# Shaping a Nanobody Against a DUF2442 Protein

An isoleucine in a loop of a bacterial DUF2442 domain-containing protein offers the starting nanobody two kinds of grip: a branched hydrophobic side chain and a backbone open to hydrogen bonding.

The target sequence is MEKIHDVEYIRFSHDSCILKVDGQEYRFLLSEISKKLSNASEVERNHYRIMASGYGIHWPLLDEDLSIDGLLGIIHAPPVHLTKRVRYSQAA

The starting nanobody is QVQLQESGGGLVQAGGSLRLSCAASGFTDSIVNVGWYRQAPGKEREFVAAILWSGNTNYADSVKGRFTISRDNAKNTVYLQMNSLKPEDTAVYYCAARLSFSTSAKTYWGQGTQVTVSS

Structure prediction before any mutation:
């Protein structure tokens, strides 16, 4: 699996978060990127998982996921094995 | 559904400037970011600059200090001001938009505009 981003951390402060990706910090207002995170408790916000290859962050308690490329405005080709169907199509 | 149209490309001497425009139409109220990408012949498409509707901007290291991305909400248009152009900046430039921050969000691409920087 090829790594897309190095997601170092996400930290929350009131209505915002600081995301460090690929050596750079970015600040976002939560209301502008996710209503679920904006309305979430501190416990819910801090219970997250960095997705494989660093393409996204998933919050199991909120059933929310956010794209790192979406947040940064950067576009990467998806890995060829992201889905079961794509994986078999690429092997053929 | 979003449609994007780039304009403003052309031939320019090294050291010169160009301003690219990306005009968005369709369901533009949902756009969360727009980015500029470029592809030179025989090379992979690379990121140039992006602006989120919140106002945050991001630039590739190779263009920092020379390129400025900006937006005009009244016209649903994003601009790329390119100054101090170099022959290495020669490429087809594309704009792209996303309508959500979800990992499943579709990216909408424009058709591209050629920028040629002569020495």

All structures and binding effects described here are computed rather than measured. Numbering runs sequentially along each chain and follows no antibody scheme. Each design is made from, and compared with, the best one so far, called the template.

## 1. Gly35Gln

Gly35, in the binder's CDR1, only grazes target Gly73. In this model, Gly35Gln appears to improve binding, and the design becomes the template.

The glutamine hydrogen-bonds to the Gly73 backbone and rests against target Ile75, probably filling space that glycine leaves empty. The binder also shifts: its Trp53 meets target Phe28, Glu32 and Leu71, while its Tyr37 gives up contacts along Gly73 to Ile75.

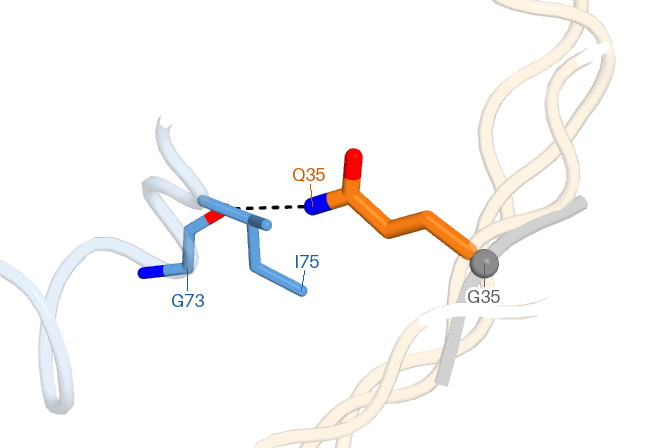
Gly35Gln near target Gly73 and Ile75, with the old binder laid onto the new pose (old side chain gray, new orange, target blue). These views use one predicted model apiece and draw its polar contacts as dashes; the discussion ignores those that don't recur across predictions.

## 2. Gln35Gly, Trp53Leu and Arg98Phe

Binder Gln35 holds target Gly73 and Ile75, Trp53 in CDR2 covers Phe28, Glu32, Ile33 and Leu71, and Arg98 in CDR3 lies against Gly70. With all three replaced, predicted affinity is far lower, and the template stands.

No reliable binding arrangement emerges. Losing the helpful glutamine plausibly contributes, but the changes cannot be separated.

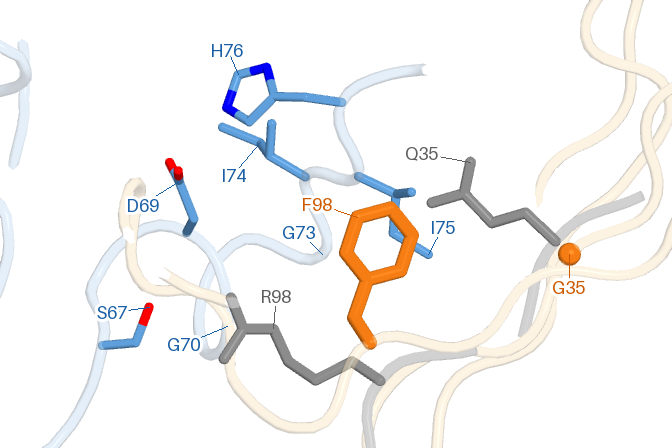
Arg98Phe and Gln35Gly, laid onto the earlier pose, near target Ser67, Gly70, Gly73 and Ile75.

## 3. Trp53Phe, Phe101Leu and Thr107Asp

Binder Trp53 covers the target's Phe28 patch. In CDR3, Phe101 touches target Ile33, Gly70 and Leu71 and pairs backbones with Ser67, while Thr107 touches Ile75. For this variant, computed binding strength grows, and all three changes are kept.

In a shifted pose, Phe53 covers the same patch, and Leu101 gives up only Leu71. Binder Ala96 slips off Ile75, but Asp107 stays against it and adds a hydrogen bond to the target's His76 backbone. That bond may help, although no change is tested alone.

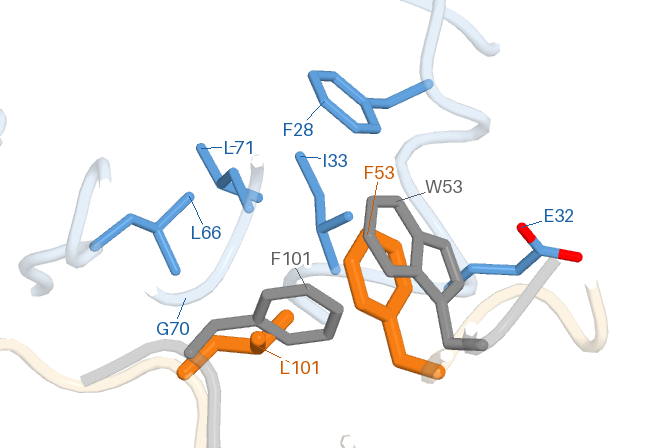
Phe101Leu and Trp53Phe near target Phe28, Glu32, Ile33, Gly70 and Leu71.

## 4. Val34Ile

Val34, in the binder's CDR1, just brushes target Ile75. The predicted effect of Val34Ile is a decrease in binding, so valine stays.

Isoleucine makes no lasting target contact, although binder Leu101 gains one with Leu71. The contacts do not explain the loss.

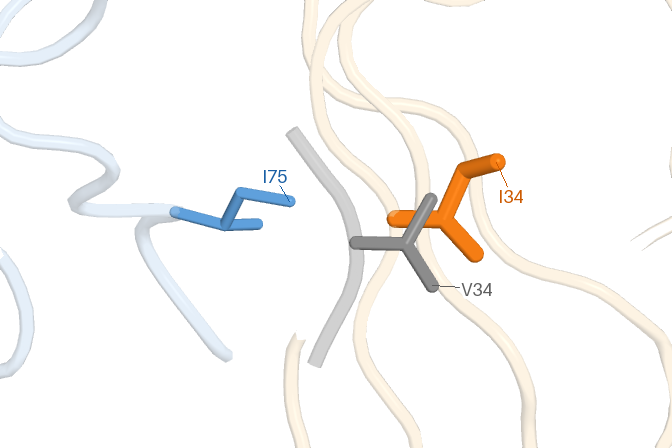
Val34Ile near target Ile75.

## 5. Asn56Arg

Asn56, in the binder's CDR2, has no stable target contact in the template. In the model, Asn56Arg leaves binding no better or worse, and it is not adopted.

Arginine likewise finds no steady partner, which may be why its added charge counts for little.

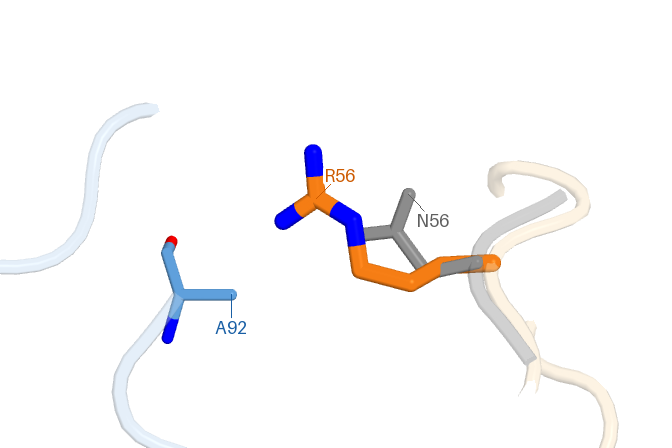
Asn56Arg near target Ala92.

## 6. Asn56Arg and Ala105Gly

Neither binder Asn56 nor Ala105, in CDR3, holds on to the target. With both changed, predicted affinity is similar to that of the template, which is retained.

The new residues are equally unengaged, consistent with a neutral result.

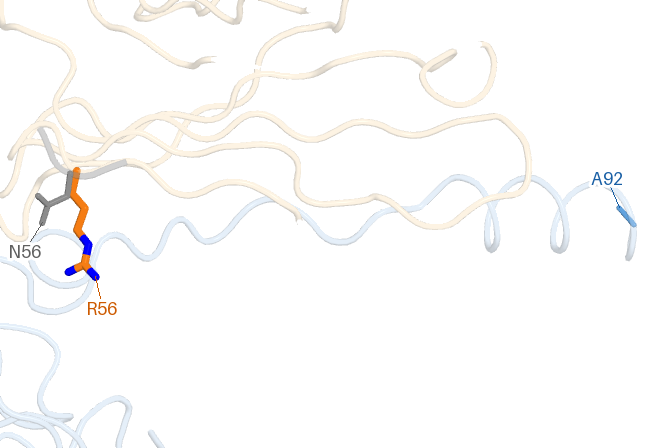
Asn56Arg in the paired design, with target Ala92.

## 7. Asn56Arg and Leu99Ser

Like Asn56, Leu99 in the binder's CDR3 lacks a steady target contact. For this pair of changes, modelled binding strengthens, and both enter the template.

Neither new residue engages the target, but the pose shifts and binder Trp109, in the framework, settles against target Ile75. Since Asn56Arg alone is neutral, Leu99Ser seems to make the difference, by itself or together with the arginine, perhaps by altering how CDR3 sits.

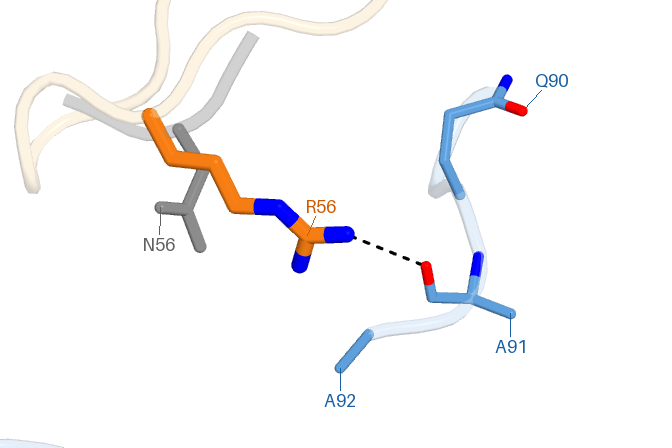
Asn56Arg near target Gln90, Ala91 and Ala92.

## 8. Phe53Asn

Binder Phe53 lies across target Phe28, Glu32, Ile33 and Leu71. Phe53Asn brings a predicted decrease in binding and is discarded.

Asparagine hydrogen-bonds to the Glu32 backbone but loses the ring's packing. The pose moves, and binder Trp109 no longer rests on target His76. A small polar group is probably a poor exchange for an aromatic ring on this largely hydrophobic patch.

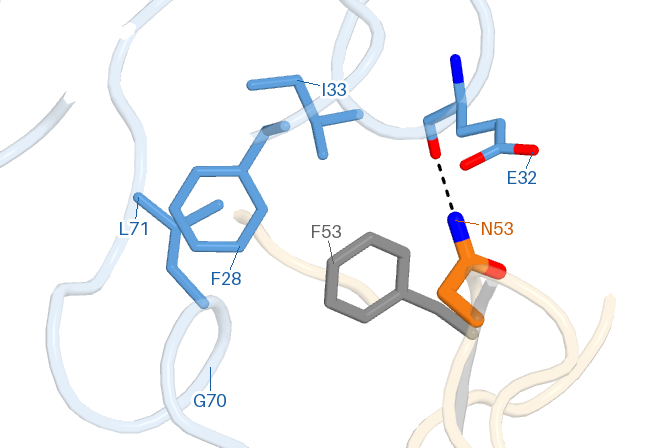
Phe53Asn near target Phe28, Glu32, Ile33 and Leu71.

## 9. Ala105Gly

Binder Ala105 still makes no lasting contact with the target. In this model, Ala105Gly appears to improve binding, and it is carried forward.

Glycine adds no contact, and binder Ser102 loses a hydrogen bond to target Asp65, so the contacts leave the gain unexplained. The same change brings no benefit in design 6, suggesting that any advantage from a more flexible backbone depends on Ser99.

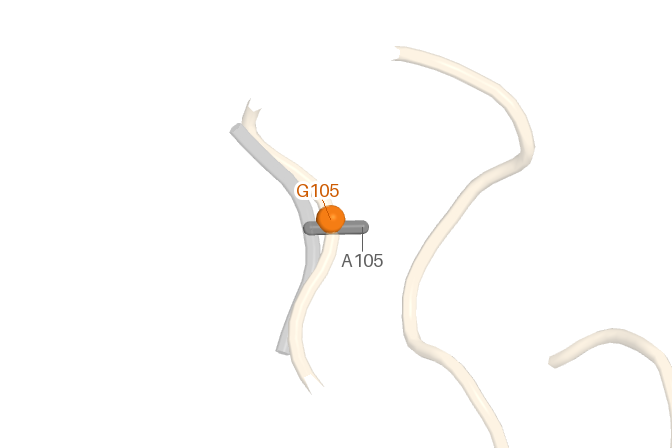
Ala105Gly, with no target residue close enough to be drawn.

## 10. Asn33Gln

Asn33, in the binder's CDR1, hydrogen-bonds to the backbone of target Gly70 and lies against Gly73. With Asn33Gln, predicted affinity is far lower, so asparagine remains.

Glutamine loses the bond and only skims target Asp69, Gly70, Gly73 and Ile75. It carries the same amide, but its extra methylene probably puts that group out of register with the backbone.

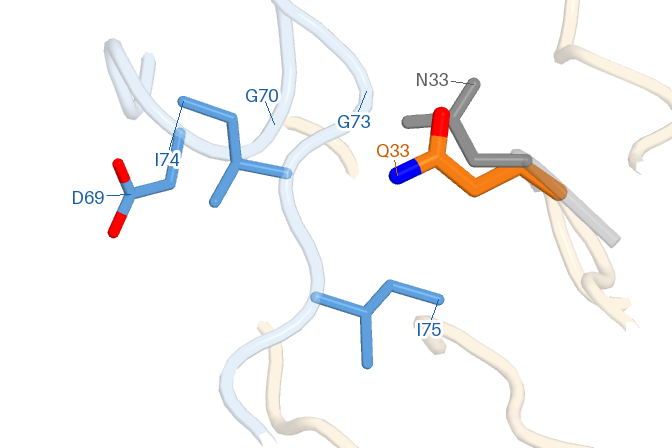
Asn33Gln near target Asp69, Gly70, Gly73 and Ile75.

## 11. Thr103Asn and Asp107Glu

Binder Thr103, in CDR3, nestles among target Met51, Tyr55, Asp65, Leu66 and Ser67, bonding to Asp65 through both backbone and side chain. Asp107 engages target Ile75 and His76. For this variant, computed binding strength shrinks, and neither change is kept.

Asn103 retains the Asp65 bonds and adds one to the Ser67 backbone, but loses packing against Met51, Leu66 and Ser67. Glu107 keeps the aspartate's contacts and also leans on His76. As the pose shifts, binder Asn33 leaves target Gly73. Lost packing may outweigh the added bond, though either change could be responsible.

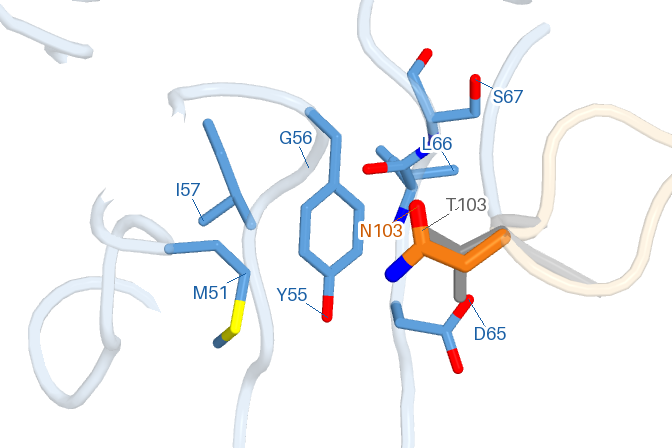
Thr103Asn near target Met51, Tyr55, Asp65, Leu66 and Ser67.

## 12. Ser54Arg, Arg56Glu and Arg98Thr

In the binder's CDR2, Ser54 and Arg56 lightly touch target Glu32 and Ala92, respectively. Arg98 now hydrogen-bonds to target Ser67 as well as lying against Gly70. The predicted result of the three changes is a large decrease in binding, and the template stands.

In the altered pose, Arg54 bonds to the target's Arg27 backbone and meets Phe28, Glu56 has no steady partner, and Thr98 merely grazes Ile75. Binder Leu52 and Ser102 gain contacts with target Gly73 and Asp65. These additions may fail to offset the lost Arg98 interactions.

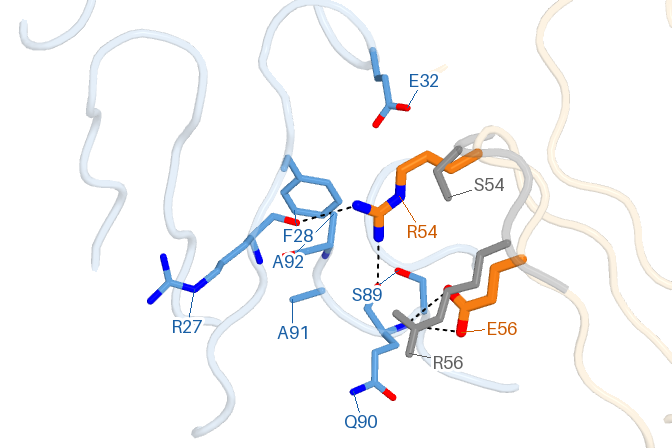
Ser54Arg and Arg56Glu near target Arg27, Phe28, Glu32 and Ala92.

## 13. Ser54Gly, Leu101Gly and Ser102Met

Binder Ser54 brushes target Glu32, and Ser102 skims the strand from Asp65 to Ser67. Leu101 rests on target Ile33 and Gly70 and pairs backbones with Ser67. In the model, these changes leave the nanobody far worse at binding, and none is kept.

The complex cannot be placed with confidence. Removing the leucine side chain may cost packing and loosen CDR3, but its share of the loss is unknown.

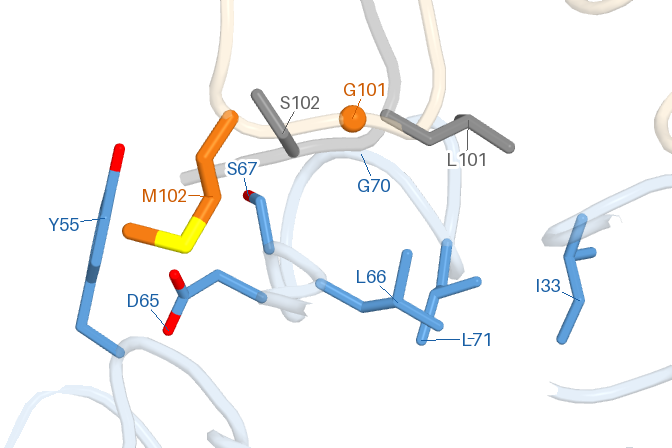
Ser102Met and Leu101Gly near target Ile33, Asp65, Ser67 and Gly70.

## 14. Arg98Thr

Binder Arg98, which reaches target Ser67 and Gly70, is here changed alone. Predicted affinity for Arg98Thr is far below the template's, and arginine stays.

Threonine loses both contacts and scarcely reaches target Ile75, while a shift takes binder Asn33 off Gly73. It seems too short to do the arginine's job, which could also explain much of the loss in design 12.

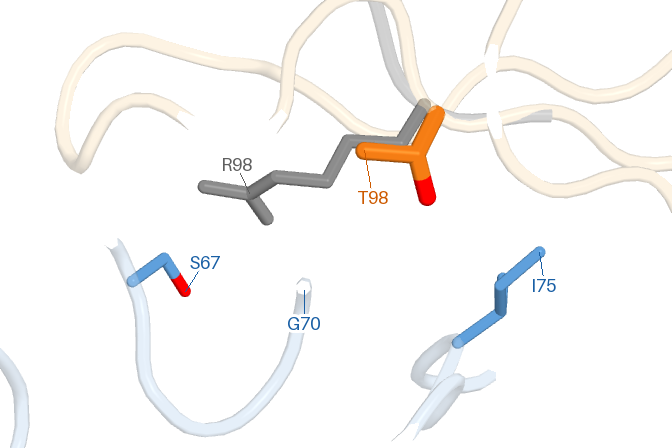
Arg98Thr near target Ser67, Gly70 and Ile75.

## 15. Arg98Asn

Asparagine now replaces the binder arginine that contacts target Ser67 and Gly70. For Arg98Asn, modelled binding weakens, and the template is unchanged.

Asn98 instead bonds to the backbone of target Ile74 and rests against Ile75. These contacts may partly compensate, which would explain a smaller loss than with threonine.

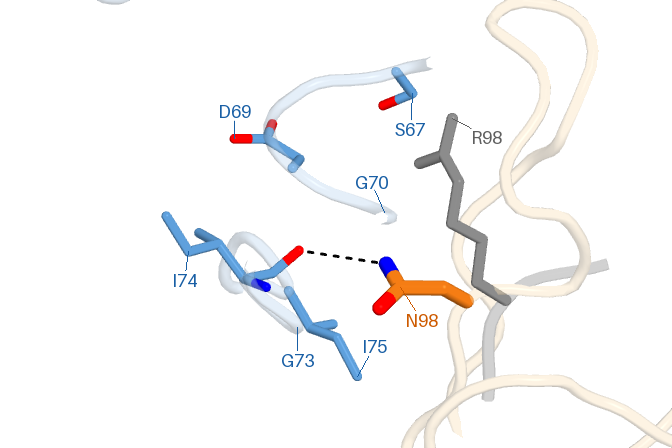
Arg98Asn near target Ser67, Gly70, Ile74 and Ile75.

## 16. Phe53Met, Ala96Trp and Leu101His

Binder Phe53 covers the target's Phe28 patch, Ala96 in CDR3 grazes Ile75, and Leu101 engages Ile33, Gly70 and Ser67. The computed effect of changing all three is a large decrease in binding, and the design is set aside.

No dependable pose is found. A bulky tryptophan may crowd the interface, and methionine and histidine may fit the hydrophobic surface less well, but these effects cannot be told apart.

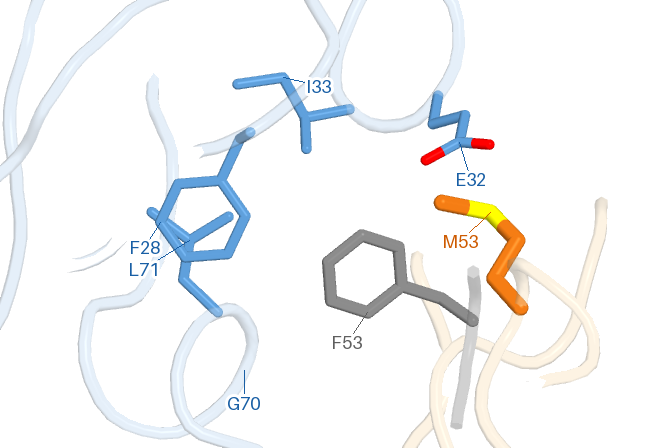
Phe53Met, laid onto the earlier pose, near target Phe28, Glu32, Ile33 and Leu71.

## What the target asks of a binder

Design 9 is the best overall, with a confidently modelled interface and far better predicted binding than the start. It carries Gly35Gln, Trp53Phe, Asn56Arg, Leu99Ser, Phe101Leu, Ala105Gly and Thr107Asp.

Its sequence is QVQLQESGGGLVQAGGSLRLSCAASGFTDSIVNVQWYRQAPGKEREFVAAILFSGRTNYADSVKGRFTISRDNAKNTVYLQMNSLKPEDTAVYYCAARSSLSTSGKDYWGQGTQVTVSS

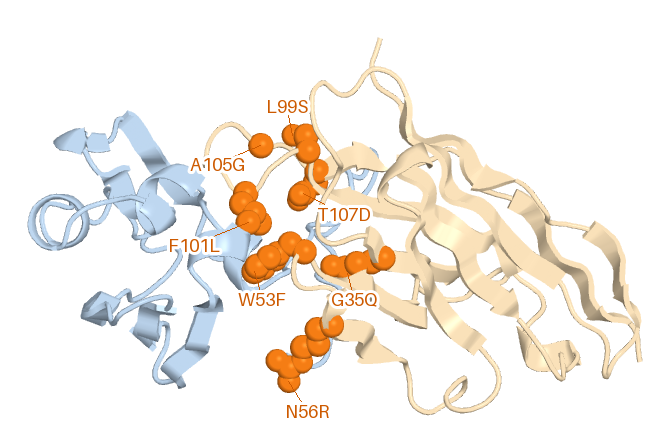
The final complex, with the target pale blue, the binder pale orange and the side chains that differ from the start as orange spheres.

The predictions favor polar side chains that reach the target's backbone: binder Asn33 to Gly70, Gln35 to Gly73, and Asp107 to His76. They favor an aromatic ring at binder position 53 over target Phe28, Ile33 and Leu71, with a hydrophobic residue alongside at 101. Along the target strand from Asp65 to Ser67, they prefer the reach of Arg98 and the combined packing and hydrogen bonding of Thr103. The framework completes the modelled interface, with Trp109 against target Ile75 to Pro78 and Tyr88, Tyr37 and Arg45 against Tyr88, and Phe47 against Gln90.

Away from direct contact, the predictions favor Ser99 together with Gly105, and valine over isoleucine at 34. They argue against lengthening residue 33, shortening residue 98, or trading the packing at 53 for a hydrogen bond.